# A nanobody against an archaeal phosphoesterase

The target is a phosphoesterase, or possibly one domain of it, from unclassified Theionarchaea: MLIGIIADTHDRLRVVEKALSLFKEKDITTVLHAGDFISPFVIPLFKDFHMYGTFGNNDGEKKGLLTKCNDIKATIQEYFCEVHLDNVDIAVTHGHIPSLLELLVNSHLYHVVVTGHTHSPEIKEGNPTMINPGECCGYLSSRCTVAIFDTQKRKGEIIEVI

The starting binder is a nanobody of 125 residues: QVQLVETGGGLVQTGGSLRLSCKASGRTDSILVMGWFRQAPGKERDFVAKIDHFGVSTTYADSVKGRFTISRDNASNMVYLLMNNLKPEDTAVYYCAAGLELFILGRSAEAFAYWGQGTQVTVSS

Predicted structure:
């Protein structure tokens, strides 16, 4: 299956809407969000997806985020989350806690580790494959990016949203 | 509180099939994962399978992979375990469990907050 990967949305709702429209065009129903949402207002945009997320370093309104997630049955985990899709083990963490990221990578329990935080898109194939979708918001890099990952081919791709 | 009730256990011959059912009731809105464990006499509870609240992410113990299928019906809060090609070593009390966190490594009993009373599955030679 194809899955969507998004991070560092930073309340830029119109760009998030465009990113999610791109995912819908590709028949994506599962989305991984690597953190820095920031406010609860972004969560309802994900209502048509199975969203799995983790908090980033700028996610201060955590109770509001979790309440909105409950409304659409989305999830956000405090430090990292795990999903198992088509025999692919995936960890999602924001990357702002370096010791946690190092543990996830060096455990060799995951085929893929998804991060955000740096706002710089990158796919580094390996054991695990590292995927950073870049910033959806575009505020720091002037690029609005997301990623897609094919669980059958085990290949990722960075996508420009605008 | 969450209450879990298992049904569908029984006696079956080697190579046979059973379907276990688990009904969740009470405050189920916080449940993120449901699963099955089994306990043979004199052994610890062993992980069998788990499924997330979307019904999308599934995980199986190696000993049951390809023979057992976990599924769910979100409208009825039911989780099922279809057990095919049963072997004598599958004989155990099977427990439904529910958890509040999504961890792939959460295959230990400690990762699950709520438990059913169990249903006996016996596979004869």

Residues are numbered sequentially along each chain, without an antibody numbering scheme. All structures and binding effects described here come from computation, and none is an experimental result.

## The site

The nanobody sits mainly on β-strands of the target. Its CDR2 loop covers target H50, Y52 and K73 and reaches H84. CDR3 lies beside target F80 and E82 and extends toward D89 and L109, while CDR1 rests L32 against target T75. Each step modifies the current lead, which is initially the starting design.

## CDR2 beside target H84 and H50

Step 1 combines S57H, T58Y and T59H, and the variant ranks far lower. In the current lead, binder S57 hydrogen-bonds to the backbone of target H84, which T58 and T59 only graze. The variant cannot be placed reliably on the target, so its contacts are unknown. Three rings in a row may be too much bulk for this stretch.

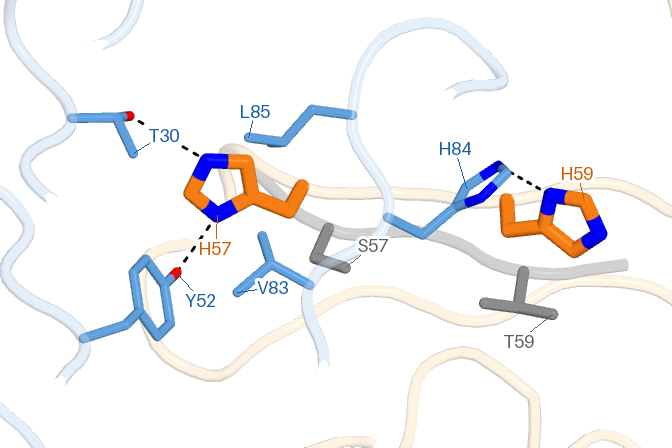
S57H and T59H near target Y52, V83, H84 and L85, with old side chains in gray, new ones in orange and target residues in blue. The close-ups each come from a single predicted structure, whose polar contacts are dashed; some don't hold up in repeat predictions, and the text doesn't count them.

Step 2, with V56W, T59S and I104V, is predicted to bind more weakly. Binder V56 normally rests on target H50, and I104 lies against target E82, H84 and D89. No dependable model of the new complex emerges. Tryptophan is the largest change and could crowd H50, but it is not tested alone.

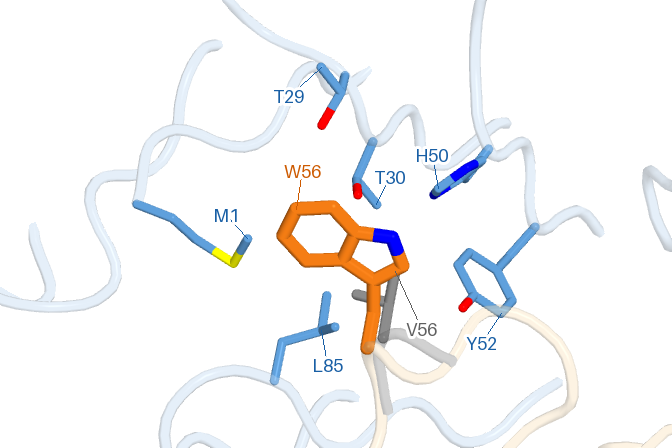
V56W beside target T30, H50, Y52 and L85.

L32T and S57A, in step 3, give what is expected to be a much weaker binder, with an uncertain binding position. Threonine shortens the side chain that touches target T75, and alanine lacks the hydroxyl that can bond to the target H84 backbone. Plausibly, both give up a contact and offer nothing in exchange.

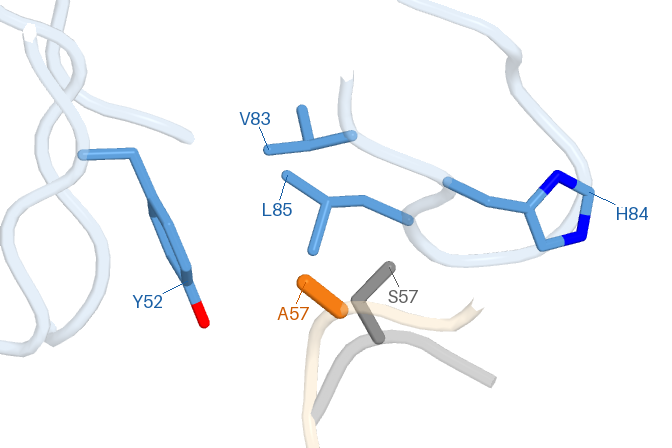
S57A near target Y52, V83, H84 and L85.

## F54 and the CDR3 contacts along target E82

Step 4 introduces F54E and I104R and ranks far lower. The ring of binder F54 lies against target H50, Y52 and K73. Opposite charges might seem to pair the glutamate with K73 and the arginine with target E82 or D89, yet no convincing complex forms in the model. Charged groups are costly to strip of water, which may count against them where nonpolar side chains sat.

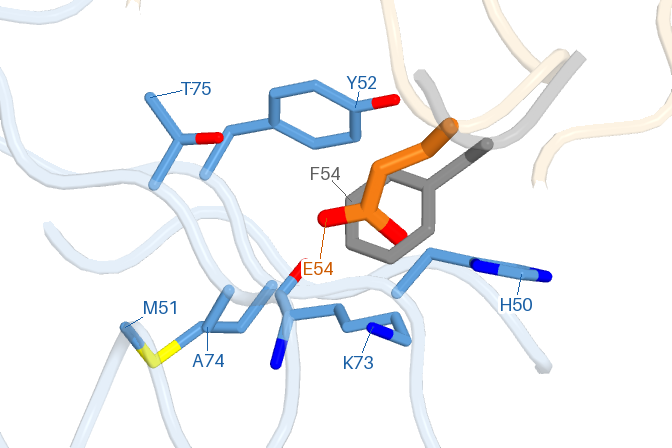
F54E among target H50, Y52, K73 and T75.

With T59I and I104A, step 5 ranks about level with the current lead, and neither substitution is kept. Binder I59 now packs against target H84. A104 loses the side-chain contacts with H84 and D89 but still touches target E82 and keeps its backbone hydrogen bond there. Elsewhere, binder H53 trades packing for a hydrogen bond to target T75, and V56 reaches target L85. Either the bulk at position 104 matters little, or the gains offset its loss.

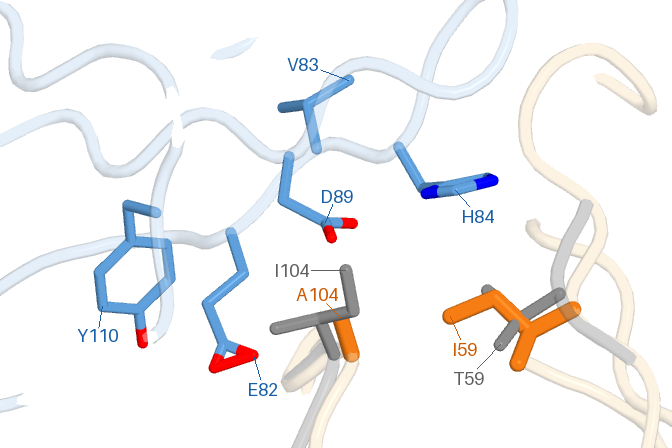
I104A and T59I around target E82, H84 and D89.

Step 6 pairs E101F with L102M and is predicted to bind more tightly, so it becomes the current lead. Binder position 101 only skims target Q77, before and after. M102 keeps the leucine's contact with target Y52, exchanges T75 for C81, and uses its backbone to hydrogen-bond to Q77 and to the backbone of E82. Binder H53 again bonds to target T75, and L105 shifts from target L109 to E82 and D89.

The new main-chain bonds suggest that CDR3 settles more closely along the target strand. Either substitution could be responsible, since removing a negative charge can matter even without close contact.

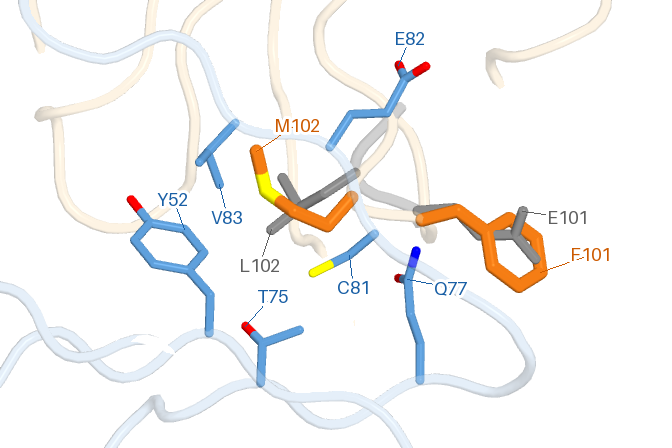
L102M and E101F near target Y52, Q77, C81 and E82.

## From target K73 across to L85

In step 7, H53D and T58D yield a design expected to be a much weaker binder. Binder H53 lies against target K73 and hydrogen-bonds to its backbone and to T75, whereas T58 hardly meets the target. The variant's placement is unresolved. The shorter aspartate may fail to reproduce the histidine's bonds, and added negative charge may suit this partly acidic site poorly.

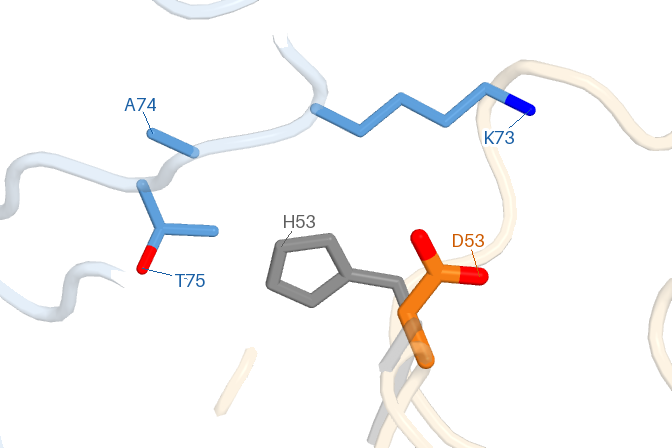
H53D beside target K73, A74 and T75.

Step 8 brings together S57M, T59L and G106R and is predicted to bind far more tightly. All three pass into the current lead. Binder M57 gives up the serine's hydrogen bond and spreads across target Y52, V83, H84 and L85. L59 packs against target H84, and R106 forms a salt bridge with target E82, which the glycine scarcely reached. Binder D52 stops packing against target Y52 but keeps its hydrogen bond, while I104 loses its backbone bond to E82.

A flexible, nonpolar methionine seems well matched to this largely hydrophobic patch, and arginine complements the acid. Their separate shares of the gain are unknown.

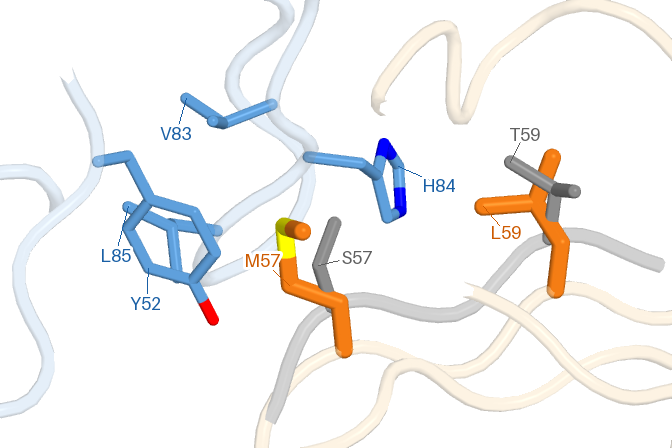
S57M and T59L against target Y52, V83, H84 and L85.

Step 9 applies M57Y and F103H, and the result ranks far lower, with no trustworthy model of the complex. A rigid tyrosine may not follow the surface that binder M57 covers. Histidine is also smaller and more polar than binder F103, which sits on target F80, C81 and E82.

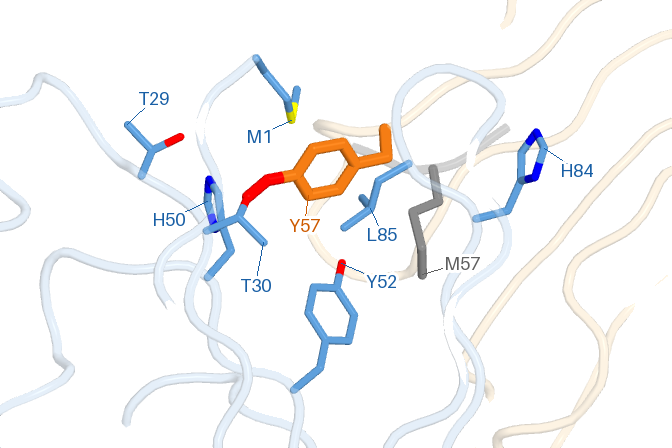
M57Y near target H50, Y52, H84 and L85.

## Around target Y52 and D89

The step 10 substitutions, D52Y, F54Y and L105I, are predicted to make binding much weaker. The model leaves the nanobody's position in doubt. A large ring replaces binder D52, the hydrogen-bond partner of target Y52, and the F54 ring gains a hydroxyl. Isoleucine adds a branch close to the backbone where binder L105 bonds to target E82. Any of these could disturb the fit.

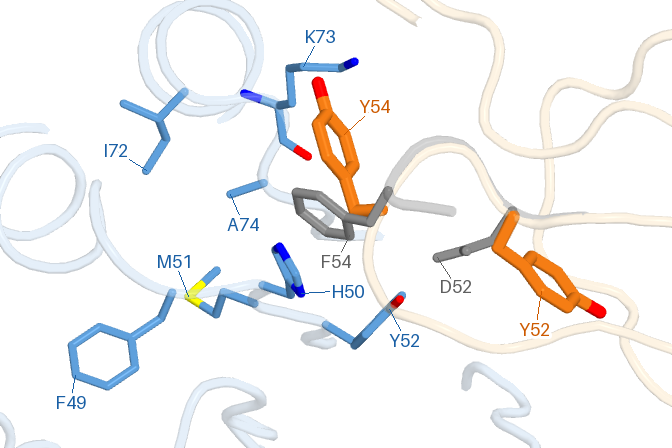
F54Y and D52Y, laid onto the current lead's pose, near target H50, M51, Y52 and K73.

Step 11 uses F54R and L105R and ranks far lower. Binder R54 still touches target H50 and K73 and adds hydrogen bonds to H50 and the I72 backbone, but it leaves target Y52. R105 retains the leucine's contacts with target E82, D89 and Y110, reaches L109 and forms a salt bridge with D89. The added contacts do not account for the result. The lost ring packing and the cost of burying charge may outweigh them.

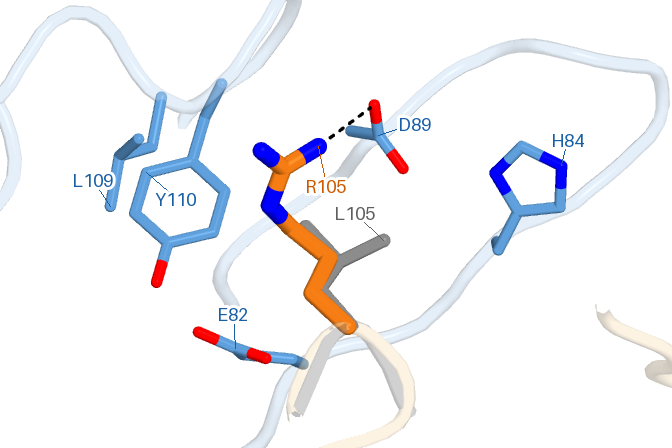
L105R among target E82, D89, L109 and Y110.

D52F and M57I make up step 12, which is expected to be a much weaker binder and has no well-defined bound position. Phenylalanine cannot supply the side-chain hydrogen bond from binder position 52 to target Y52. Isoleucine is nonpolar like methionine, but it is shorter and branched and may not span the same patch.

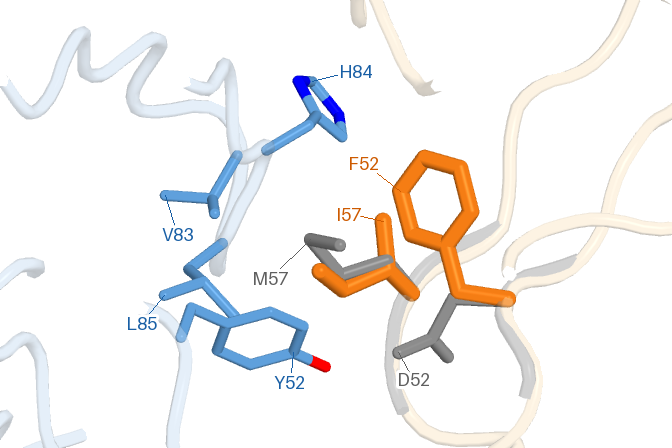
M57I and D52F, placed on the current lead's pose, beside target Y52, V83, H84 and L85.

Step 13 carries D52S, I104L and L105D and ranks far lower, again without a reliable complex. Serine may be too short to stand in for the binder's aspartate, and leucine reshapes the side chain lying on target E82, V83 and H84. Binder D105 would put a negative charge near target E82 and D89, where repulsion is likely.

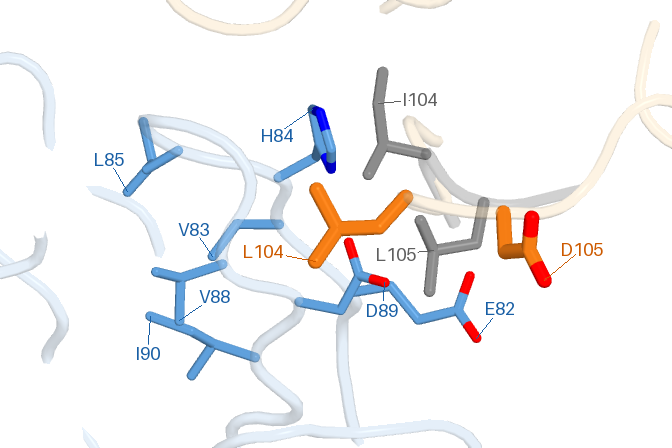
L105D and I104L, overlaid on the current lead's pose, near target E82, V83, H84 and D89.

## The patches at target H50 and F80

Step 14 tries F54L, F103Y and I104L and is predicted to bind much more weakly. Binder L54 keeps target H50 and K73 but loses target Y52, and H53 no longer packs against K73. Y103 stays on target F80 and E82 but leaves C81. L104 gains a main-chain bond with target E82, yet its side chain touches only V83. Thinner packing across the interface is a plausible cause.

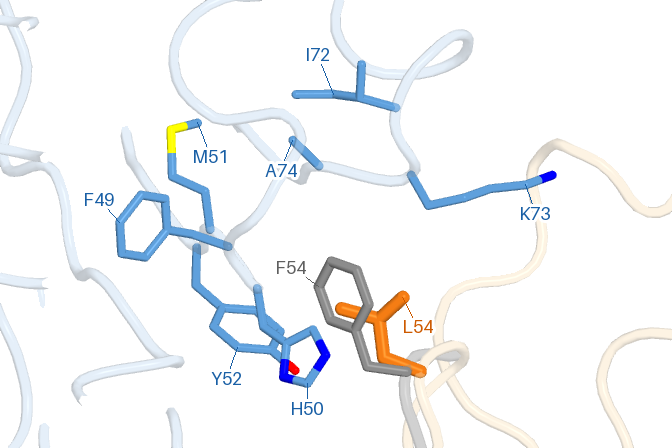
F54L among target H50, M51, Y52 and K73.

In step 15, F54Y and M57N rank far lower. Binder Y54 preserves the phenylalanine's packing and adds hydrogen bonds to the backbone of target M51 and K73. N57 bonds to target Y52 and the H84 backbone, but its packing shrinks to V83 and L85, and binder L59 loses contact with H84. The extra hydrogen bonds may merely replace bonds to water while nonpolar coverage is lost.

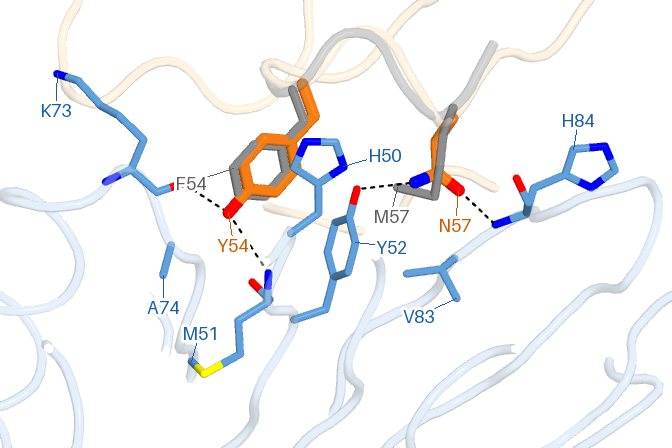
F54Y and M57N near target M51, Y52, K73 and H84.

Step 16, with M102I and F103L, ranks about the same as the current lead, which stays in place. Binder I102 keeps the methionine's packing and backbone bonds and also touches target T75. L103 holds target F80 and E82 but not C81, and I104 gains a main-chain bond with E82. These positions appear to accept other nonpolar shapes, at least in this combination.

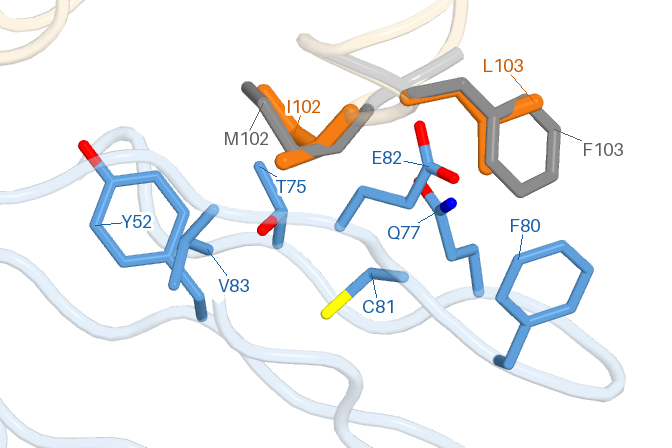
M102I and F103L beside target Y52, T75, F80, C81 and E82.

## The assembled interface

The best design is the one from step 8: QVQLVETGGGLVQTGGSLRLSCKASGRTDSILVMGWFRQAPGKERDFVAKIDHFGVMTLYADSVKGRFTISRDNASNMVYLLMNNLKPEDTAVYYCAAGLFMFILRRSAEAFAYWGQGTQVTVSS

It carries E101F and L102M from step 6, together with S57M, T59L and G106R. It is predicted to bind far more tightly than the starting nanobody, and its interface is modelled with confidence.

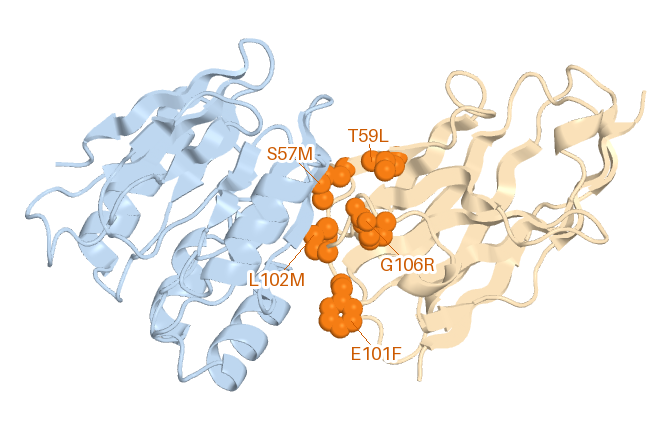
The whole final complex, with the target in pale blue, the binder in pale orange and the side chains that differ from the start as orange spheres.

## What the target wants from a binder

Every step changes several residues, so preferences at single positions are inferences. In CDR2, the predictions favor methionine at 57 across target Y52, V83, H84 and L85, with leucine at 59 against H84. They also favor keeping F54 over target H50, Y52 and K73, D52 bonded to target Y52, and H53 bonded to target K73 and T75. Every variant that replaces one of these three ranks far lower.

In CDR3, the predictions favor nonpolar side chains from 101 to 105, backbone hydrogen bonds to target Q77 and E82, and arginine at 106 to pair with E82. Binder 102 accommodates methionine or isoleucine, and 103 phenylalanine or leucine.

They disfavor variants with charge at binder 54, 104 or 105, more polar rings at 103, or rings, branching or short side chains in place of M57. Extra hydrogen bonds and salt bridges do not appear to compensate for lost nonpolar packing on this target.